Nanobody design against a WSC domain-containing protein from Owenia fusiformis

The target was a WSC domain-containing protein from the marine worm Owenia fusiformis, and the sequence used may be one domain of it. The binder was a nanobody (VHH) of 118 residues. Residues are numbered sequentially along each chain, so binder numbers don't follow an antibody scheme.

Target sequence: MIPTPICLAIVFYLGCFKDRAHVAGARDMDGLGLPHGFQHQEMTIEICTNYCRTRGFKYAGVQWAYSCYCADKFGKYGNAAESACKMACKGNPNQDCGGDERNGIFLVR

Starting design: QVKLEESGGGLVQAGGSLRLSCAASGRISSDYVLGWFRQTPGKERELVAAIMISGSITHYADSVKGRFTISRDNAKSTVYLQMNSLKPEDTAVYYCAAYNILSTPKYWGPGTQVTVSS

Every structure and outcome on this page was computed, not measured, and experiments could disagree.

The starting design sat mainly on a target strand running from Ile10 to Gly15. Phe12 was the centre of the contact: the binder's Val33 (CDR1), Ala50, Met52, Ile57 and His59 (CDR2) all packed against it. In CDR3, the Tyr99 side chain hydrogen-bonded to the backbone of the target's Tyr13, Leu102 packed on Val11 and Glu46, and Thr104 reached Tyr13 and Asp96. Framework residues Glu44, Leu47 and Trp108 added contacts at the edges. Each variant below was built on the best design so far, called the running best.

The first variant carried Y32W in CDR1 and I57V in CDR2. Its predicted binding was stronger than the starting design's, so both substitutions were carried forward. Residue 32 had no steady target contact before or after. Val57 kept the packing on the target's Ile10 but lost Phe12, and Leu102 let go of Val11. These contacts don't explain the gain.

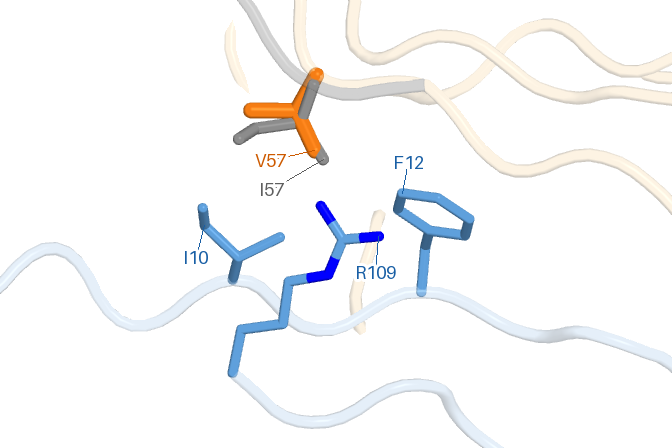
Close-up of I57V near the target's Ile10, Phe12 and Arg109, with the old side chain gray, the new one orange and target residues blue. Here and below, any dashes link polar atoms that lie close in one sampled model; the text counts only contacts that most of the models share.

Next came S54G in CDR2 with Y99W, I101V and P105H in CDR3. This variant was expected to be a much weaker binder, and the running best stayed. Trp99 kept the hydrogen bond to Tyr13's backbone but not the packing, and His105 gave up Tyr13 for a slight touch on Lys86. Val101, though, gained packing on Val11 and Phe12 and a backbone pairing with Tyr13. The contacts don't account for so large a drop.

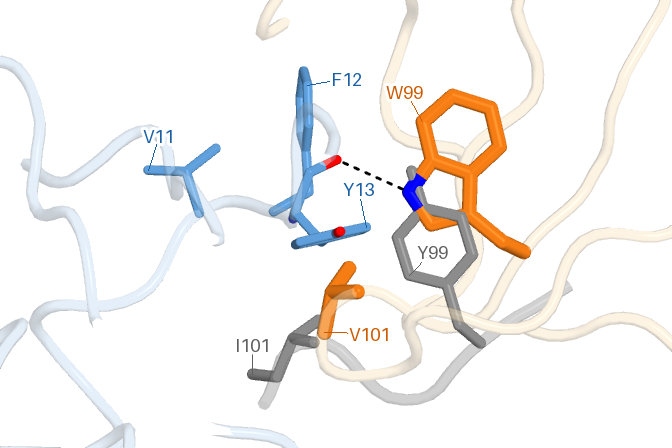
Close-up of I101V and Y99W, with the target's Val11, Phe12 and Tyr13.

A50R, I101M and T104A were combined in another variant. It scored far below the running best, which was kept. The model gave no dependable placement, so only the old contacts can be discussed: Ala50 had packed on Phe12, and Thr104 had hydrogen-bonded to Lys86 and Asp96. Arg50 probably suited its spot poorly, since it set a large charged side chain against an aromatic one.

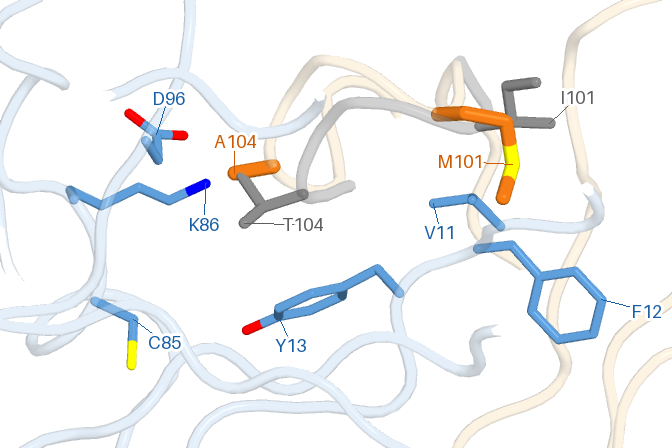
T104A and I101M laid onto the earlier design's pose, with the target's Val11, Phe12, Tyr13, Cys85, Lys86 and Asp96.

V33L, T58L, H59Y and P105I were then tried together. They were expected to reduce affinity sharply and were dropped. Val33 and His59 had packed on Phe12, His59 also on Leu14, and Pro105 on Tyr13. No reliable docked arrangement emerged to show what replaced these contacts. Added bulk at several places may have been hard to fit, but the four can't be separated.

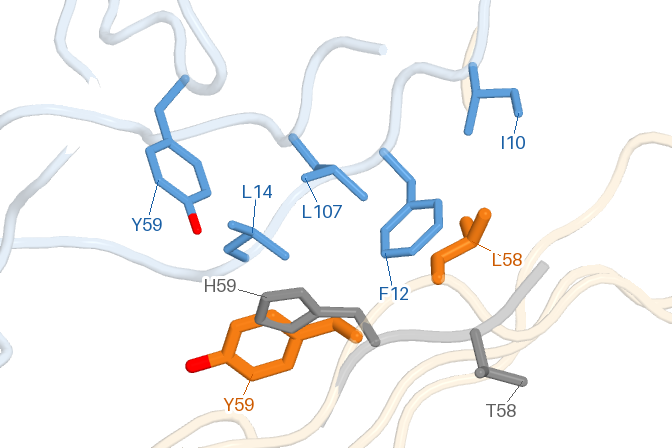
H59Y and T58L laid onto the earlier design's pose, with the target's Ile10, Phe12, Leu14, Tyr59 and Leu107.

The next variant held V33I, Y99I, I101Y and T104Y. Predicted binding was far weaker, and the running best stood. Its modelled pose was too uncertain to read new contacts from. Ile99 has no polar side-chain group, so it could not have replaced Tyr99's hydrogen bond to Tyr13's backbone, which may be part of the reason.

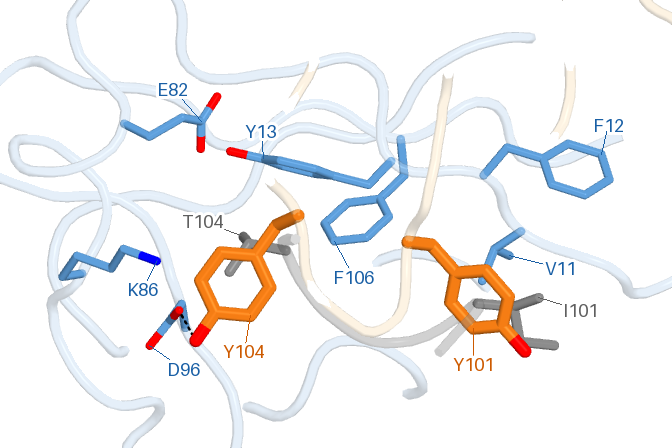
Close-up of T104Y and I101Y, with target residues including Val11, Phe12, Tyr13, Lys86 and Asp96.

V57M, T58D, H59S and P105F formed another variant, one predicted to diminish binding greatly; none was kept. Met57 spread over Ile10, Val11, Phe12, Leu107 and Arg109, and Lys106 gained a salt bridge with Glu82. Against that, Ser59 kept Phe12 but lost Leu14, Phe105 lost Tyr13, and Leu102 lost Glu46. The shorter Ser59 probably reached less of the surface, though the mixed contacts leave the size of the fall unexplained.

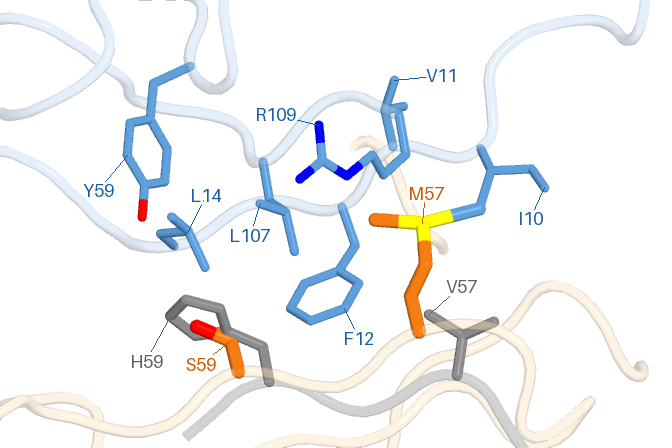
Close-up of V57M and H59S, with target residues including Ile10, Phe12, Leu14, Leu107 and Arg109.

In CDR3 alone, Y99F, I101G, L102V and T104A were tested as a set. The variant was expected to be a much weaker binder, and the running best was unchanged. The old side chains had bonded to Tyr13's backbone (Tyr99), packed on Ile45 and Glu46 (Leu102), and bonded to Lys86 and Asp96 (Thr104). The new pose could not be trusted. Phe99 and Ala104 both lack the hydroxyl of the residue they replaced, a likely cost here.

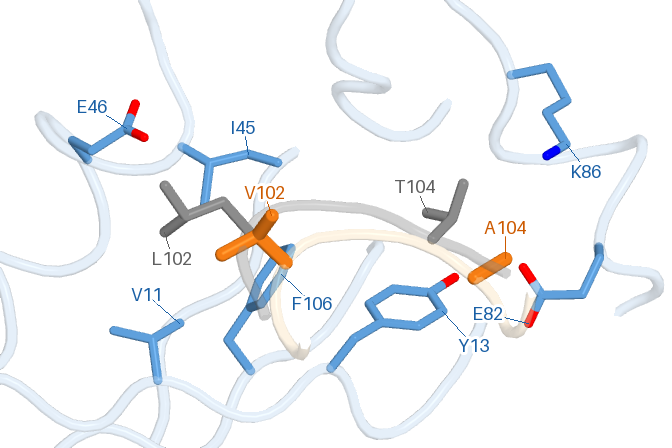
Close-up of L102V and T104A, with target residues including Val11, Tyr13, Ile45, Glu46 and Lys86.

V33I, H59Y, L102Y and S103D came next. Together they scored far below the running best and were set aside. Ile33 and Tyr59 held the old contacts, while Tyr102 added packing on Val11 and a backbone hydrogen bond to Gln95. Thr104, however, lost its hydrogen bond to Lys86 and its packing on Asp96. Losing that polar anchor may have outweighed the gains.

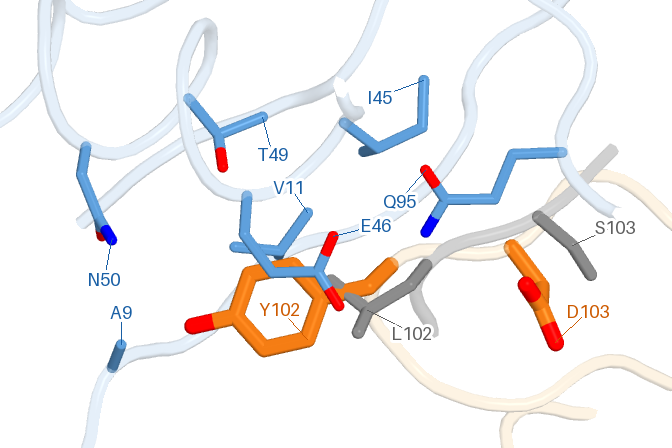
Close-up of L102Y and S103D, with target residues including Val11, Ile45, Glu46 and Gln95.

A variant with G55S and S56D in CDR2 and Y99W and I101A in CDR3 followed. It was predicted to boost binding and became the running best, with all four substitutions carried forward. Trp99 kept the hydrogen bond to Tyr13's backbone without the packing. Ala101 packed on Phe12 and paired backbone to backbone with Tyr13, where Ile101 had made only slight contacts. His59 gained Tyr59 and Leu102 gained Val11, while Thr104 lost Asp96. Perhaps the small Ala101 eased crowding against the strand, but no single substitution was isolated.

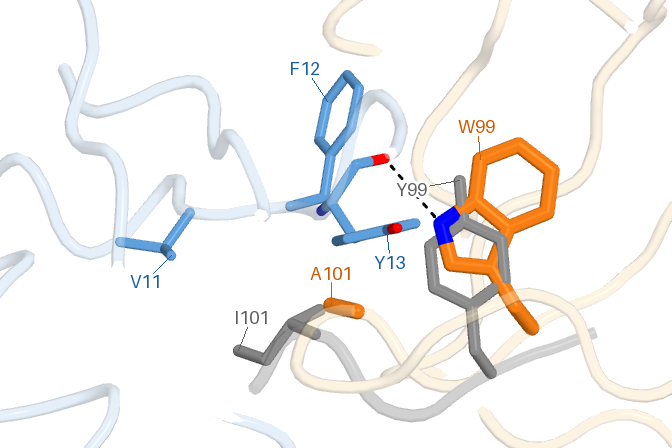
Close-up of I101A and Y99W, with the target's Val11, Phe12 and Tyr13.

On this new background, V33L, W99M, S103V and T104D were combined. Predicted binding was far weaker, and nothing was kept. Before the change, Trp99 bonded to Tyr13's backbone and Thr104 packed on Tyr13 and bonded to Lys86. The variant's own placement stayed unresolved. Met99 could hardly have replaced the Trp hydrogen bond, which may have contributed.

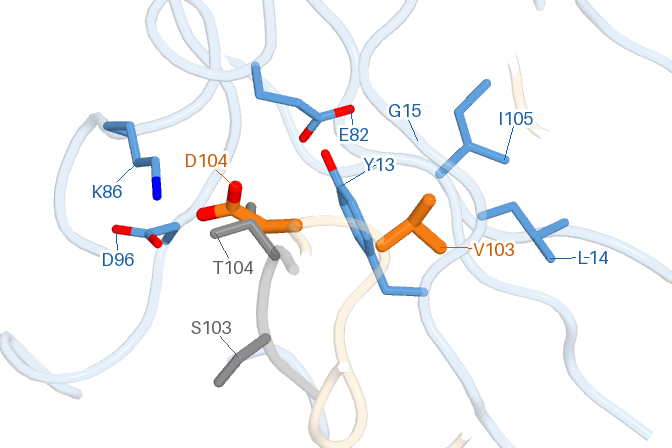
T104D and S103V laid onto the earlier design's pose, with target residues including Tyr13, Glu82, Lys86 and Asp96.

A smaller variant paired A50R with A101S. It was expected to reduce affinity heavily, so the running best remained. Ala50 and Ala101 had both packed on Phe12, and no credible pose showed what followed. A bulky charge beside Phe12 is again the likelier problem, since Ser is close to Ala in size, but A50R was never tested alone.

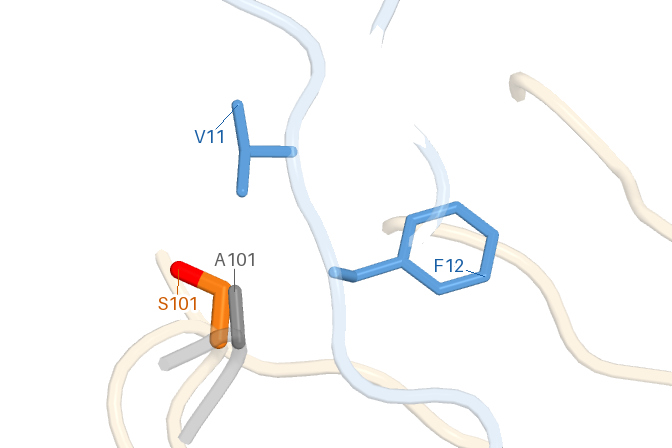
A101S laid onto the earlier design's pose, with the target's Val11 and Phe12.

M52S, P105H and K106R were tried together. This variant was expected to enhance affinity, and it became the running best with all three in place. Ser52 still packed on Phe12, and His105 exchanged Tyr13 for a slight touch on Lys86. Lys106 had made no steady contact; Arg106 packed on Tyr13, hydrogen-bonded to Leu14's backbone and formed a salt bridge with Glu82. Thr104 also regained Asp96. The new pairing of opposite charges is a plausible source of the gain, though the three arrived together.

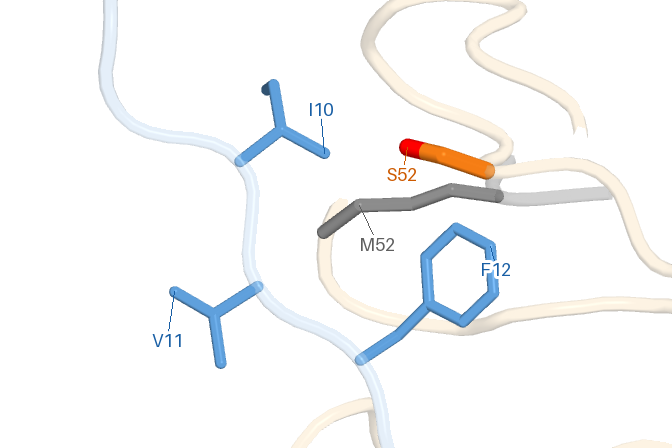
Close-up of M52S, with the target's Ile10, Val11 and Phe12.

S103Y, T104I and R106N then went into one variant. It scored far below the running best and was rejected. Thr104 had bonded to Lys86 and Asp96, and Arg106 to Leu14's backbone and Glu82; the model offered no firm replacement pose. Asn106 is shorter and uncharged, so it could not have kept the salt bridge.

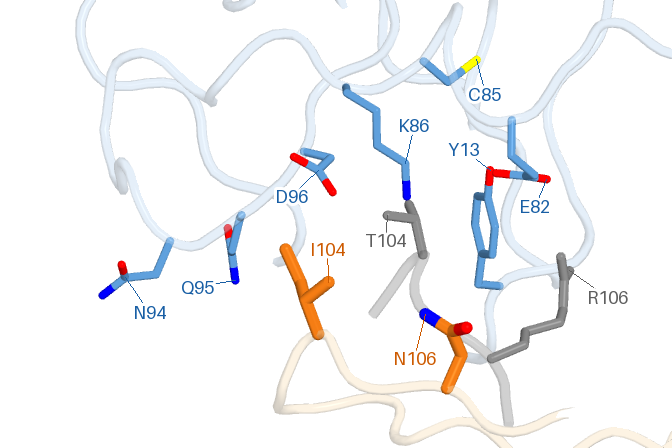
T104I and R106N laid onto the earlier design's pose, with target residues including Tyr13, Glu82, Lys86 and Asp96.

V57L, A101L and H105Y followed. This variant was expected to be a weaker binder, by a clear but not drastic margin, and was not adopted. Leu57 added Phe12 and Leu107 to its contacts, and Leu101 added Leu8 while keeping the backbone pairing. Ser55 swapped its packing on Ile10 for a hydrogen bond to Ala9's backbone, and Leu102 lost Val11. Extra greasy contact evidently did not pay in the prediction, possibly because the larger side chains disturbed their neighbours.

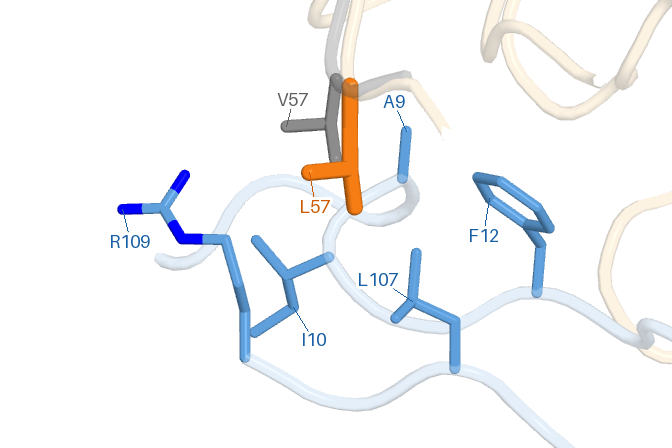
Close-up of V57L, with the target's Ala9, Ile10, Phe12, Leu107 and Arg109.

Another variant carried S52G, T58W, L102I and S103G. It was predicted to diminish binding greatly, and the running best held. Gly52 only grazed Phe12, Trp58 lost the backbone hydrogen bond to Arg109, and Ile102 traded Val11 and Glu46 for Ile45. Thr104 lost its packing on Tyr13 and its side-chain bond to Lys86. With so many contacts loosened, no one change can be blamed.

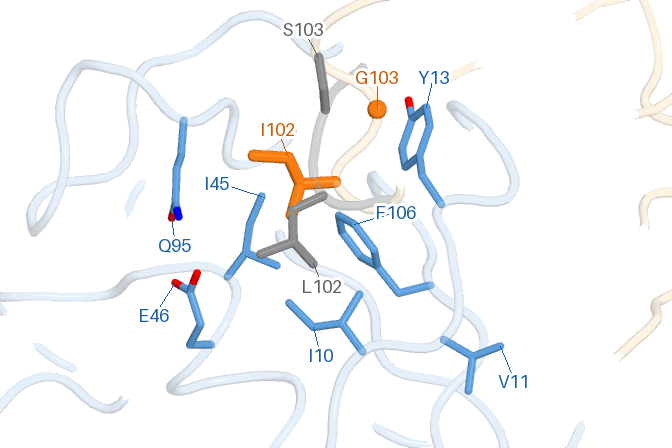
Close-up of L102I and S103G, with target residues including Val11, Tyr13, Ile45, Glu46 and Gln95.

S52M, S55G, V57I and A101I each restored the residue of the starting design. Predicted binding was much weaker, so none was kept. Met52 still packed on Phe12, and Ile101 kept the backbone pairing and added Val11. Gly55 lost Ile10, Ile57 exchanged Ile10 and Arg109 for Val11, and Leu102 lost Val11. Restoring bulk at three positions may have crowded the strand.

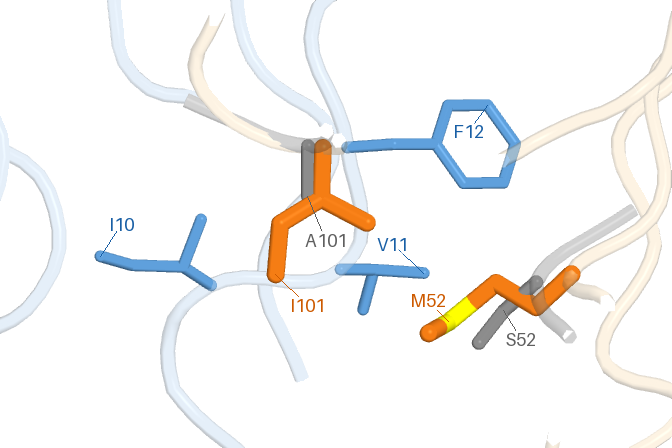
Close-up of A101I and S52M, with the target's Ile10, Val11 and Phe12.

T104L and R106H were tested as a pair. The variant was expected to be a far weaker binder and was discarded. These positions had supplied the polar links to Lys86, Asp96, Leu14's backbone and Glu82, and no new pose could be relied on. Leu104 has no polar group with which to replace Thr's side-chain bonds, a probable loss.

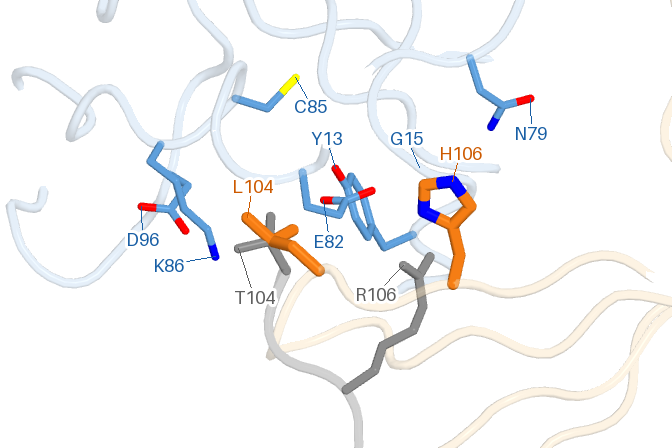
Close-up of T104L and R106H, with target residues including Tyr13, Glu82, Lys86 and Asp96.

V57L, S103G and R106Q made up another variant. It scored far below the running best, which stayed. Leu57 moved from Ile10 and Arg109 to Phe12 and Leu107. Gln106 made no steady contact, and Thr104 lost Tyr13 and its side-chain bond to Lys86. Uncharged Gln106 could not form a salt bridge with Glu82, which probably mattered.

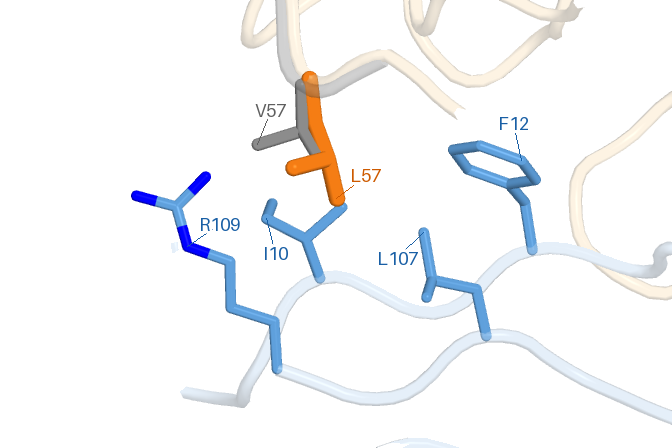
Close-up of V57L, with the target's Ile10, Phe12, Leu107 and Arg109.

A101G, L102N, T104D and R106F were also combined. They were expected to reduce affinity by a wide margin, and the running best was retained. The old residues had covered Phe12, Val11 and Glu46 and bonded to Lys86, Asp96 and Glu82. The new arrangement was too uncertain to interpret. Phe106 lacks the charge to pair with Glu82, a likely part of the loss.

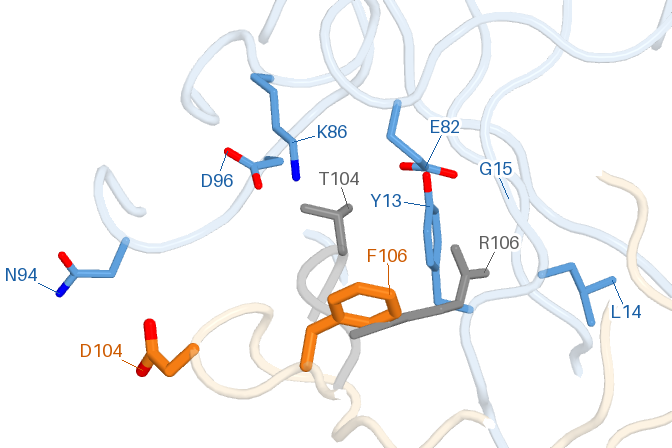
R106F and T104D laid onto the earlier design's pose, with target residues including Tyr13, Leu14, Glu82, Lys86 and Asp96.

The overall best was therefore the variant that introduced M52S, P105H and K106R, on top of Y32W, G55S, S56D, I57V, Y99W and I101A. It was predicted to bind far more strongly than the starting design, with a confidently modelled interface.

Final design: QVKLEESGGGLVQAGGSLRLSCAASGRISSDWVLGWFRQTPGKERELVAAISISSDVTHYADSVKGRFTISRDNAKSTVYLQMNSLKPEDTAVYYCAAWNALSTHRYWGPGTQVTVSS

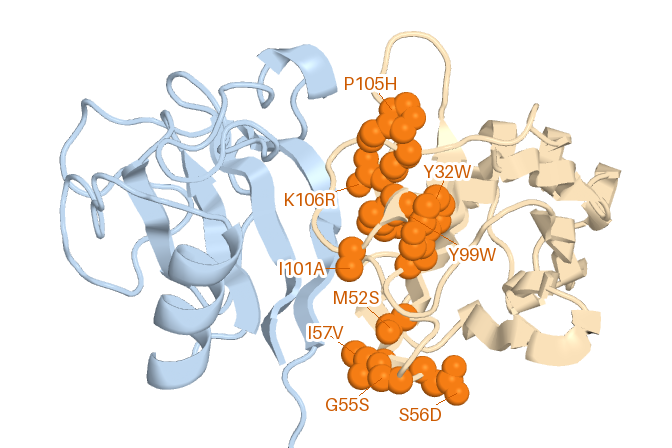
The whole final complex, target pale blue and binder pale orange, with side chains that differ from the start as orange spheres.

For this target, the predictions favored a compact, mostly small-residue surface over Phe12, ringed by specific polar contacts. Val33, Ala50, Ser52, His59 and Ala101 covered Phe12. Arg at 50 fell far short both times it appeared, and larger residues at 101 did not improve on Ala, nor did Gly or Ser. Val57 sat by Ile10, and Leu, Met or Ile there brought no gain, even when they touched more of the target. At 99, the predictions favored an aromatic residue that can also hydrogen-bond to Tyr13's backbone: Tyr and Trp both did so, while variants with Phe, Ile or Met all fell. Leu102 served best against Val11 and Glu46 among the residues tried. Thr104 suited the spot between Lys86 and Asp96, and no variant that replaced it, whether with a greasy, aromatic or acidic residue, did better. Arg106 paired with Glu82, and every variant that removed its charge or shortened it was predicted to be much weaker. Position 105 looked less decisive, since P105H appeared in both a weaker and a stronger variant. Nearly all these substitutions were tested in company, so each preference is a lead, not a settled rule. What to avoid, on these predictions, is charge against Phe12, added bulk along the strand, and the loss of polar groups at 99, 104 and 106.